Q: This site asks a binder to satisfy opposite demands in a small space. Lysines crowd it and call for acidic partners, yet glutamates sit among them and would repel those same acids. Between the charges lies a small greasy patch that wants snug, nonpolar contact. The target is a DUF5678 domain-containing protein from bacteria, and the binder is an antibody Fv, with heavy chain HC and light chain LC.
Target sequence: MKAIDMTPIIKKYPGYFVALSYDRKEVLGKGHTPEEALEEANKKGYKDPILTKIPNENRSYLLCSRLNSHT
Starting sequences, HC then LC: VH: EVQLVESGGGLVQPGGSLRLSCAASGFTSDDIDVHWVRQAPGKGLEWLGEIDTGINELDYADSVKGRFTISADTSKNTAYLQMNSLRAEDTAVYYCARRDENIRGPYLAYWGQGTLVTVSS VL: DIQMTQSPSSLSASVGDRVTITCRASQDIRSDLAWYQQKPGKAPKLLIYSASSLQSGVPSRFSGSGSGTDFTLTISSLQPEDFATYYCQQTYRSPYTFGQGTKVEIK

In silico complex, binder last:
Amino acid sequence: MKAIDMTPIIKKYPGYFVALSYDRKEVLGKGHTPEEALEEANKKGYKDPILTKIPNENRSYLLCSRLNSHT
Amino acid sequence: EVQLVESGGGLVQPGGSLRLSCAASGFTSDDIDVHWVRQAPGKGLEWLGEIDTGINELDYADSVKGRFTISADTSKNTAYLQMNSLRAEDTAVYYCARRDENIRGPYLAYWGQGTLVTVSS
Amino acid sequence: DIQMTQSPSSLSASVGDRVTITCRASQDIRSDLAWYQQKPGKAPKLLIYSASSLQSGVPSRFSGSGSGTDFTLTISSLQPEDFATYYCQQTYRSPYTFGQGTKVEIK
């Protein structure tokens, strides 16, 4: 019903670190390092975002699609 | 036939406000991923910001943060640029642009024709 | 913010010449760079993405190279229709800044 769908983020930011809102519905920052992603979120006033590594689309996209559908 | 069309440009006095629209058609996704880019007369391109409704992403250049607001109405396939507290240096052609969804990254493959905003007393 | 500096600001070349335009980033941007062509009165047109990948419909005389901080757009044999201003843009992190442009004149 309200499953978190990572597919759009994986498609846009493969291999990036992203900073997500607590409810995981918003991309607050991104970067090639966790520090870069955190810095972008902090500039927007979010101090405790959820940091996650986005799989590489060329290899990990199929795995993330299967894991995403696992839920 | 992918198309982006800007509208809403015109003449406005300093301190005034104006809302630009970017209507999209021909895209297969219901989500809006639109960038705003401006070009002052005889000058280069300046990236202003992005909205992506599919991932709820919203970013601004420092030069316009606090004065400009980017929004979207997915039911109308339209993005908006609300410009407040306009200054003479905001005089430019304003473009909306969109990435090719088959290309990884924010590479602006589709552009509108632009709409002119003139800020003058 | 990441500054993008293009060189030269303008150039003149003859039809058939090999033309090279450079773009330098103020920090390592890996390969996250685009090249655009803009003709007077028109919107920019994407030529190159990811530093070296040719956009669909772009003639093969255009090529891009580089990574890190130094990037090059090459036109292998300049044609009359290549009169335009060329912009690089970093796509590494927002704000996605452009270079100041390089005007290419055919002579």
């Amino acid at each position: 019903m309200k499953a978190i769908d990572m597919t759009p983020i994986i498609k846009k930011y493969p291999g990036y670190f992203v900073a997500l809102s607590y409810d995981r519905k918003e991309v607050l920052g991104k970067g090639h390092t966790p520090e870069e992603a955190l810095e972008e979120a902090n500039k927007k006033g979010y101090k405790d975002p959820i940091l996650t590594k986005i799989p590489n689309e060329n290899r990990s996209y199929l795995l993330c699609s299967r894991l995403n559908s696992h839920t | 036939e992918v198309q982006l069309v800007e509208s809403g440009g015109g003449l406005v006095q300093p301190g005034g406000s104006l809302r630009l629209s970017c209507a999209a058609s021909g895209f297969t996704s219901d989500d809006i991923d639109v960038h705003w880019v401006r070009q002052a007369p005889g000058k280069g391109l300046e990236w202003l910001g992005e909205i992506d409704t599919g991932i709820n992403e919203l970013d601004y250049a420092d030069s316009v943060k606090g004065r400009f607001t980017i929004s979207a109405d997915t039911s109308k396939n339209t993005a908006y640029l609300q410009m407040n507290s306009l200054r003479a240096e905001d005089t430019a052609v304003y473009y909306c642009a969109r990435r090719d969804e088959n290309i990884r990254g924010p590479y602006l493959a589709y552009w509108g024709q632009g709409t002119l905003v003139t800020v003058s007393s | 913010d990441i500054q993008m500096t293009q060189s030269p600001s303008s150039l003149s070349a003859s039809v058939g010449d090999r033309v090279t335009i450079t773009c330098r980033a103020s920090q390592d941007i890996r390969s996250d760079l685009a090249w655009y062509q803009q003709k007077p009165g028109k919107a920019p047109k994407l030529l190159i993405y990811s530093a070296s990948s040719l956009q669909s419909g772009v003639p093969s005389r255009f090529s891009g190279s580089g990574s890190g901080t130094d990037f090059t757009l090459t036109i292998s044999s300049l044609q009359p229709e290549d009169f335009a201003t060329y912009y690089c843009q970093q796509t590494y992190r927002s704000p996605y800044t452009f270079g100041q442009g390089t005007k290419v004149e055919i002579k």
How should the numbers and the claims be read?

A: Residues are counted sequentially along each chain, not by an antibody numbering scheme. Nothing here is measured: the structures are modelled, and each effect comes from comparing a prediction model's interface scores. Whether any version really binds is unknown.

On the target, the charged residues include Lys12, Lys30, Lys43, Lys44, Glu36, Glu39 and Glu40. Pro8, Ile9, Tyr13 and Val27 form the greasy patch. In the starting model, HC Asp33, Glu50, Asp52 and Glu57 all form salt bridges with target Lys12, while HC Ile55 fills the patch.

Q: The first round joins three mutations: HC Leu58Val + Arg99Tyr + Arg104Gln. Leu58, in CDR-H2, hydrogen-bonds to target Lys44 through its backbone. In CDR-H3, Arg99 sits near Lys12, positive beside positive, and Arg104 lies against Pro14. What happens?

A: The triple mutant ranks worse, so the parent sequence stays as it is. Val58 keeps the backbone bond and Gln104 still covers Pro14, but Tyr99 finds no steady partner. Elsewhere, LC Tyr96 loses its hydrogen bond to target Lys30, which may contribute. The round cannot say which mutation is responsible.

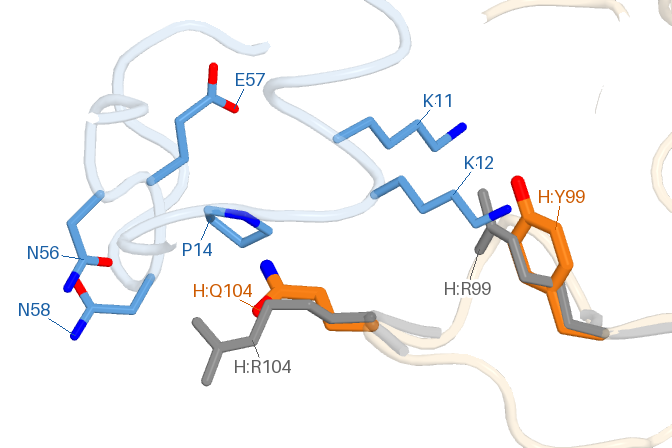
HC Arg99Tyr and Arg104Gln near target Lys11, Lys12 and Pro14, with old side chains gray, new ones orange and target residues blue. Dashes in these pictures mark polar contacts in a single prediction; the text goes by what most predictions agree on, which may be fewer bonds.

Q: Next is LC Asp32Thr in CDR-L1. Asp32 hydrogen-bonds to target His32. Does a smaller, uncharged side chain serve there?

A: Predicted affinity is lower, and Asp32 is kept. Thr32 only grazes Tyr16 and His32, and neighbouring LC Arg30 also loses its hydrogen bond to His32. The likely reason is that Thr lacks the acid's charge and reach. Two new backbone hydrogen bonds, from HC Gly105 to Lys11 and from LC Thr91 to Tyr16, do not make up for it.

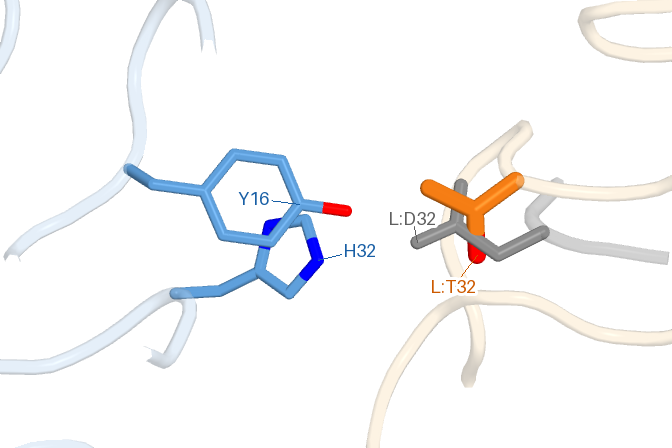
LC Asp32Thr beside target Tyr16 and His32.

Q: HC Ile55Met is the third round. Ile55, in CDR-H2, touches target Pro8, Ile9, Tyr13 and Val27, and shares a backbone-to-backbone hydrogen bond with Val27. What does a longer, more flexible side chain do?

A: It is predicted to destabilize the complex, so Ile55 remains. Yet Met55 keeps every one of those contacts and adds one with Lys12. The contacts don't explain the loss.

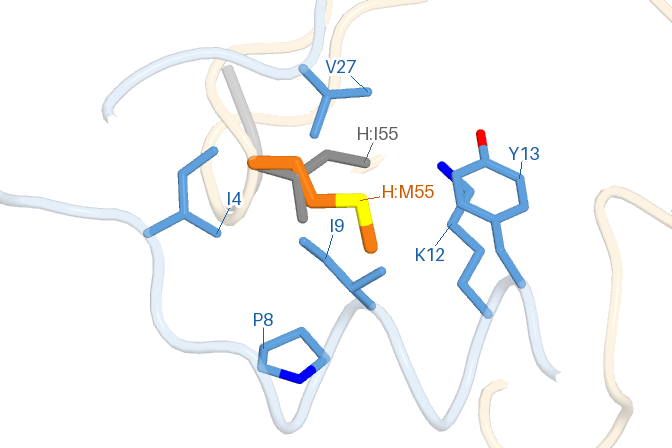
HC Ile55Met over target Pro8, Ile9, Tyr13 and Val27.

Q: And the opposite move at that position, HC Ile55Val, which trims the side chain?

A: Computed binding barely moves, and with no gain the parent sequence is unchanged. Val55 gives up Tyr13 but still covers Pro8, Ile9 and Val27, reaches Lys12 and keeps the backbone bond. A slightly smaller nonpolar residue seems to be tolerated here.

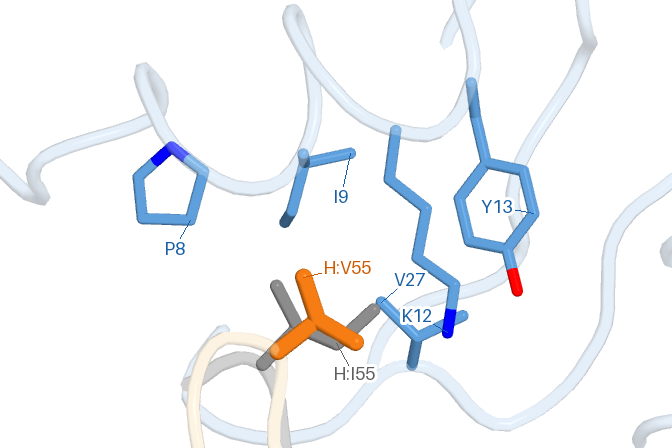
HC Ile55Val over target Pro8, Ile9, Tyr13 and Val27.

Q: The neighbouring residue comes next: HC Gly54Ala, still in CDR-H2. Gly54 has no side chain and makes only marginal contact with target Pro8. What does one methyl group change?

A: This one ranks better, and Ala54 enters the parent sequence. The methyl now rests against Pro8. A small nonpolar group meeting a nonpolar proline is the probable source of the gain.

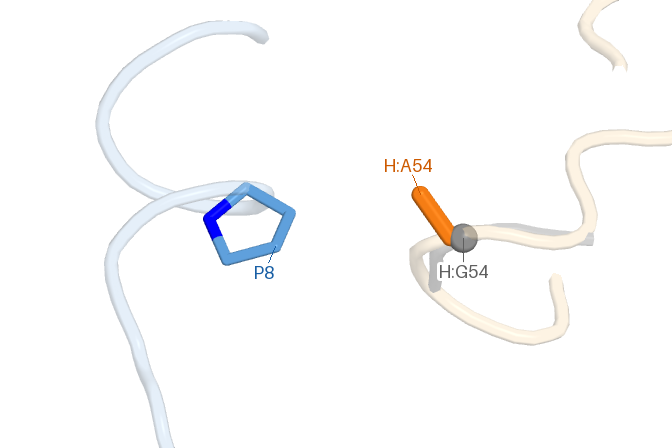
HC Gly54Ala facing target Pro8.

Q: With Ala54 in place, HC Arg99Thr is tested alone. Arg99 now makes only slight contact with target Lys12. Does removing its positive charge matter?

A: Hardly: predicted affinity is essentially unchanged, and Arg99 stays. Thr99 has no steady contact of its own, although HC Arg104 gains a hydrogen bond to the backbone of Lys11. With so little contact to begin with, a small effect is unsurprising.

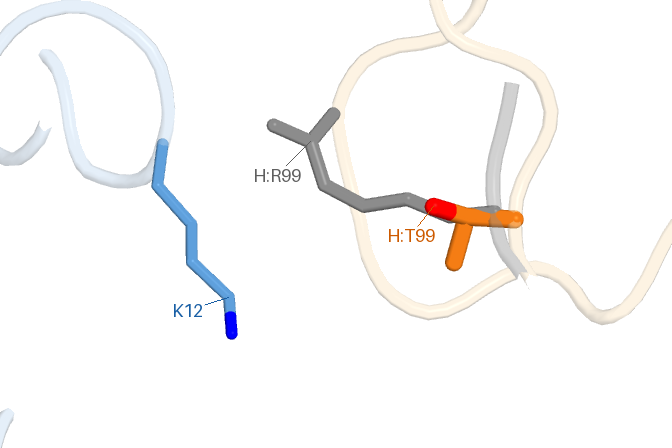
HC Arg99Thr near target Lys12.

Q: The following round changes three CDR-H2 residues together: HC Ala54Lys + Ile55Val + Glu57Tyr. Ala54 touches target Pro8, Ile55 fills the greasy patch, and Glu57 pairs with Lys12 and hydrogen-bonds to Tyr13. What is the result?

A: Computed binding goes down sharply, and none of the three is kept. The whole pose shifts. Lys54 still touches Pro8, Val55 keeps only Ile9 and Val27, and Tyr57 turns to Val27, Lys30 and Glu40, with a hydrogen bond to Glu40. The salt bridge from Glu57 disappears, as does one between HC Asp59 and Lys44. Adding a positive charge and removing a negative one looks unfavourable beside so many lysines, but the three effects can't be separated.

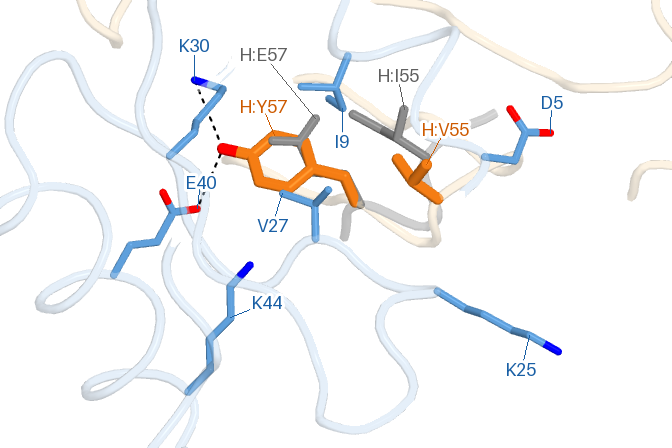
HC Ile55Val and Glu57Tyr near target Ile9, Val27, Lys30 and Glu40.

Q: Turning to the light chain, the mutation is LC Tyr92Arg in CDR-L3. Tyr92 lies against target His32 and Glu36 and hydrogen-bonds to Glu36. Can arginine replace it?

A: Not according to the model: the mutant ranks worse and Tyr92 stays. Arg92 holds His32 and gains a backbone hydrogen bond to Tyr16, but it leaves Glu36 despite its opposite charge. LC Tyr96 also loses its hydrogen bond to Lys30, a plausible part of the cost.

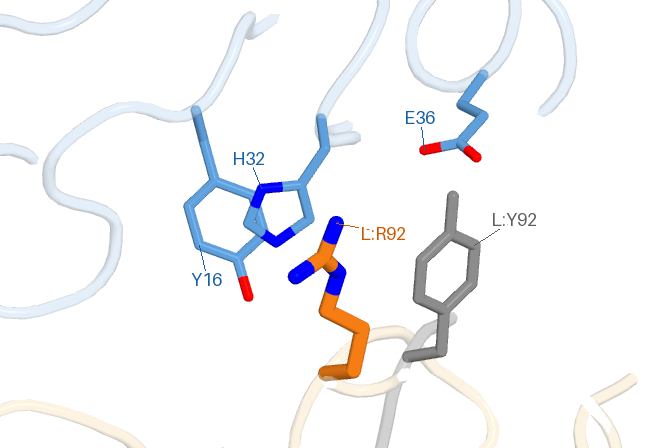
LC Tyr92Arg near target Tyr16, His32 and Glu36.

Q: Now a combination across both chains: HC Ile55Met + Glu57Tyr + LC Tyr92Thr. The old residues are the patch-filling Ile55, Glu57 with its Lys12 salt bridge, and Tyr92 with its contacts to target His32 and Glu36. How does the set fare?

A: It is predicted to stabilize the complex, and all three mutations join the parent sequence. The pose shifts again. Met55 covers Ile9, Tyr13 and Val27, Tyr57 lies against Val27 and Glu40 while hydrogen-bonding to Lys30 and Glu40, and Thr92 hydrogen-bonds to His32. HC Glu50 loses its salt bridge with Lys12. Tyr57 may help because its ring and hydroxyl suit a spot that is both greasy and charged, but the gain belongs to the set, and no single mutation can claim it.

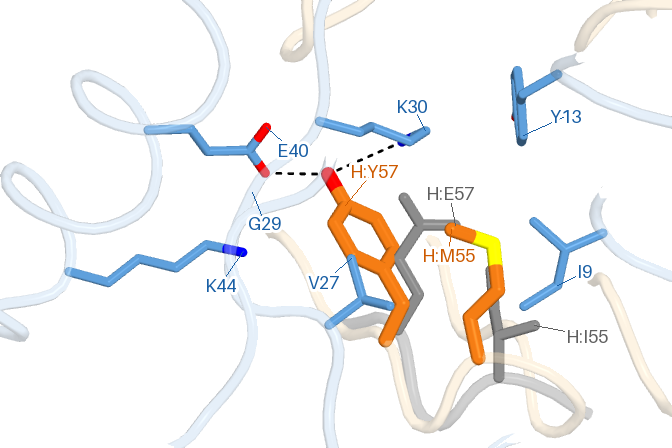
HC Ile55Met and Glu57Tyr near target Ile9, Tyr13, Val27, Lys30 and Glu40.

Q: The next round tests HC Tyr57Phe + Arg99H​is + LC Arg93Gly. Tyr57 has its new hydrogen bonds, Arg99 lies along target Lys12, and Arg93, in CDR-L3, forms salt bridges with Glu36 and Glu39. What follows?

A: Predicted affinity is far lower, and all three are dropped. Phe57 keeps Val27 but loses Lys30 and Glu40, His99 still touches Lys12, and Gly93 touches nothing steadily. Losing polar contacts at 57 and a positive charge facing two glutamates is the likeliest cause, though the round doesn't divide the blame.

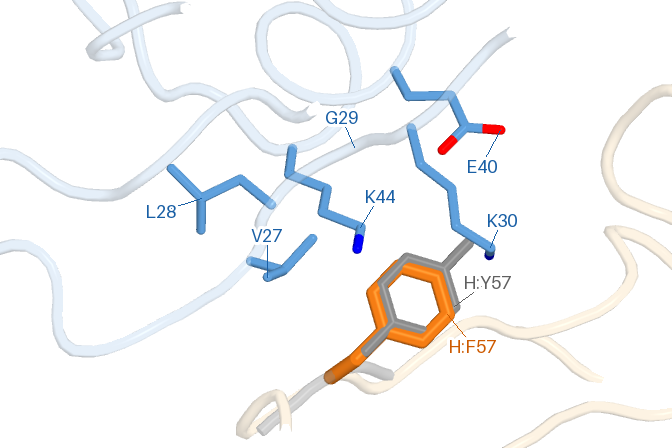
HC Tyr57Phe near target Val27, Lys30 and Glu40.

Q: LC Ser94Ala removes a single hydroxyl in CDR-L3, where Ser94 just reaches target Glu40. Is that hydroxyl dispensable?

A: The mutant ranks worse, so Ser94 stays. Ala94 has no steady contact, and the salt bridge between HC Asp59 and Lys44 is lost. Ser94 itself touches so little that its contacts only partly account for the result.

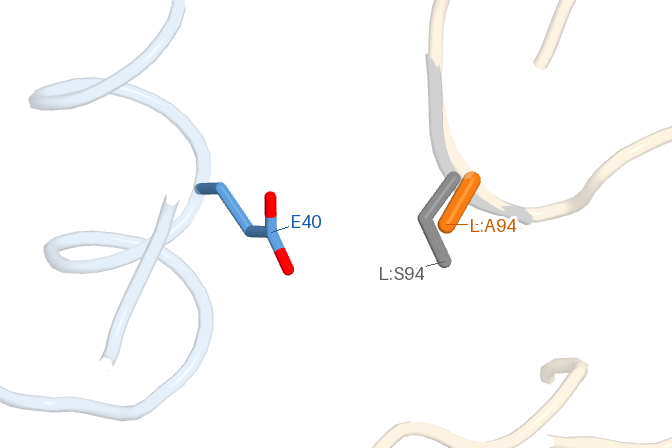
LC Ser94Ala near target Glu40.

Q: What if the same position gets bulk instead, with LC Ser94Tyr?

A: Computed binding goes down here too, and Ser94 is kept. Tyr94 makes plenty of contact: it hydrogen-bonds to Tyr13, lies against Lys30 and Glu40, and adds a backbone hydrogen bond to Glu40. But HC Tyr57 loses its hydrogen bonds to Lys30 and Glu40. The large newcomer probably displaces a partner already using that space.

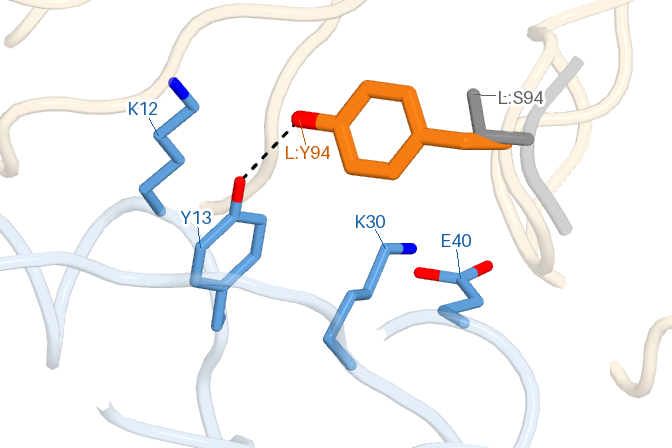
LC Ser94Tyr near target Tyr13, Lys30 and Glu40.

Q: HC Leu58Met returns to the CDR-H2 residue whose backbone bonds to target Lys44. Does the side chain matter?

A: It seems to, since the mutation is predicted to destabilize the complex and Leu58 remains. The backbone bond survives, but HC Asp59 no longer lies against Lys44, and LC Asp1 loses its salt bridge with Lys43. Why Met58 would cause this is not clear from the contacts.

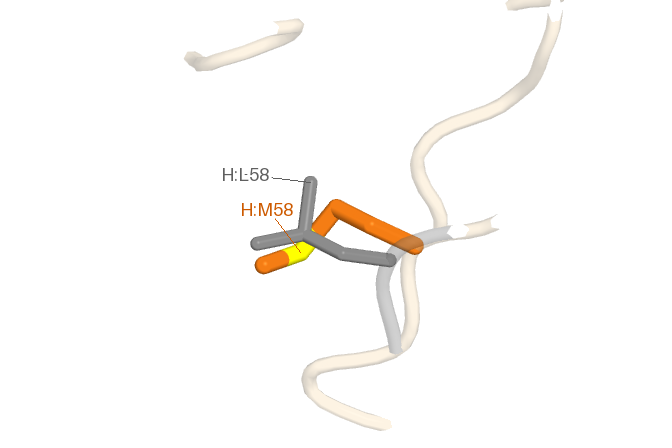
HC Leu58Met, with no target residue close enough to be drawn.

Q: HC Arg99Thr comes up again, now in the changed parent sequence, where Arg99 lies along target Lys12 with like charges close. Is the answer the same as before?

A: No, this time it ranks better, and Thr99 is carried forward. Thr99 now hydrogen-bonds to Lys12, and HC Ala54 gains a backbone-to-backbone hydrogen bond with Asp5. Swapping a repelling charge for a small polar group is a reasonable explanation. The earlier neutral result shows that the benefit depends on the surrounding pose.

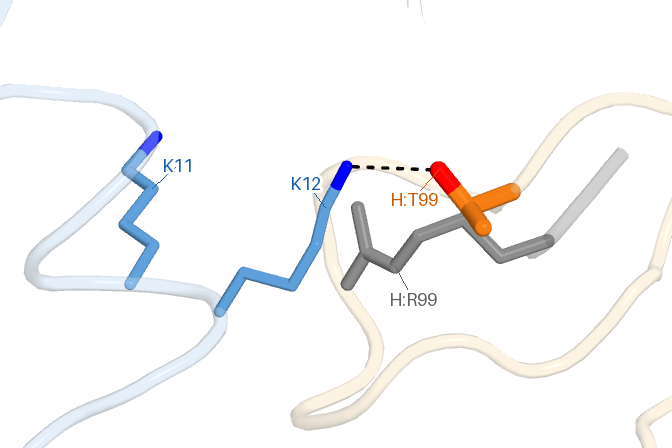
HC Arg99Thr near target Lys11 and Lys12.

Q: HC Asp31Phe is next, in CDR-H1. Asp31 sits close to target Asp5, negative near negative. Does an aromatic ring do better?

A: The two rank level, so Asp31 stays. Phe31 escapes the like charge and lies against Pro8, yet this brings no predicted gain. The contacts alone don't say why.

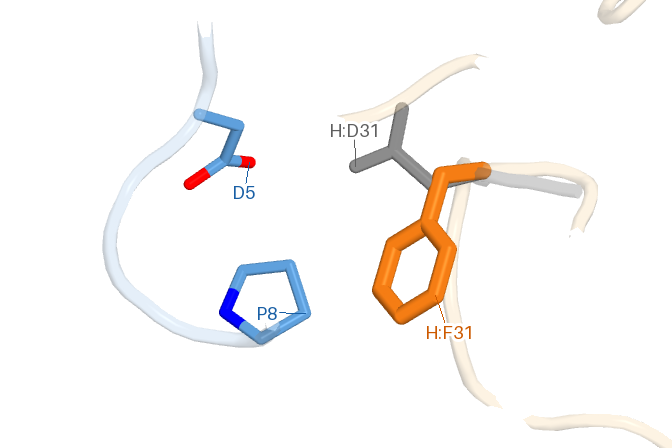
HC Asp31Phe near target Asp5 and Pro8.

Q: And HC Arg104Glu in CDR-H3, which reverses the charge of a residue resting on target Pro14?

A: Predicted affinity holds steady, and Arg104 is retained. Glu104 still rests on Pro14. Because proline is uncharged, the sign of the charge probably matters little there.

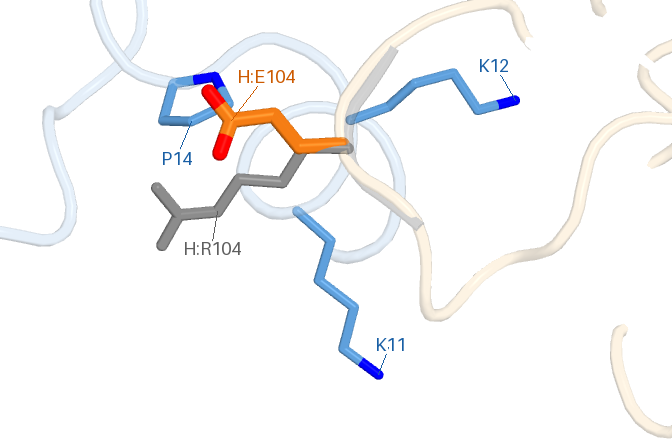
HC Arg104Glu near target Lys11, Lys12 and Pro14.

Q: Which sequence stands as the overall best?

A: The parent sequence after the second Arg99Thr round. It carries HC Gly54Ala, Ile55Met, Glu57Tyr and Arg99Thr with LC Tyr92Thr, and it ranks far better than the start, with a confidently predicted interface.
Final sequences, HC then LC: VH: EVQLVESGGGLVQPGGSLRLSCAASGFTSDDIDVHWVRQAPGKGLEWLGEIDTAMNYLDYADSVKGRFTISADTSKNTAYLQMNSLRAEDTAVYYCARTDENIRGPYLAYWGQGTLVTVSS VL: DIQMTQSPSSLSASVGDRVTITCRASQDIRSDLAWYQQKPGKAPKLLIYSASSLQSGVPSRFSGSGSGTDFTLTISSLQPEDFATYYCQQTTRSPYTFGQGTKVEIK

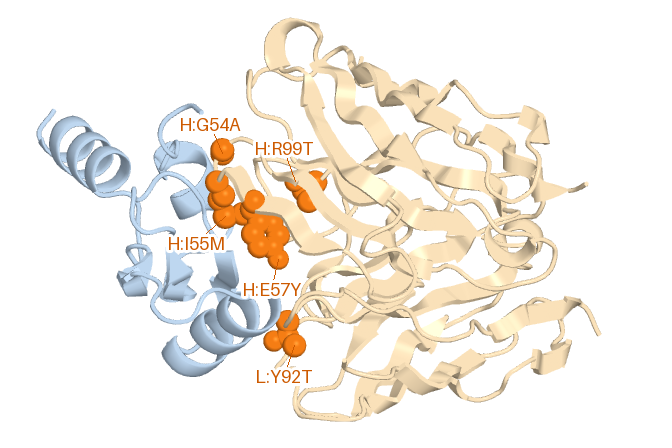
The whole final complex, with the target pale blue, the binder pale orange and the side chains that differ from the start as orange spheres.

Q: What, then, does this target want from a binder?

A: The predictions favor acids facing the lysines: in the final model, HC Asp33 and Asp52 pair with target Lys12, HC Glu50 with Lys30, and HC Asp59 with Lys44. On the light chain they favor Asp32 at His32, and Arg93 facing Glu36 and Glu39, though Arg93 was only tested in company.

At HC 54, a small nonpolar residue suits Pro8. HC 55 wants a nonpolar side chain over Ile9, Tyr13 and Val27, but the best one depends on context: Met ranks worse alone and better in company. HC Tyr57 appears in both a losing and a winning set, so its value is likely but unproven. At HC 99, small and polar looks best once the pose allows it to reach Lys12.

The predictions advise against a bulky residue at LC 94, where even losing the hydroxyl costs something, and against Met at HC 58. They also give reason for caution about extra positive charge near the lysines. HC 31 and 104 tolerate the single changes tried, which leaves them open for further exploration.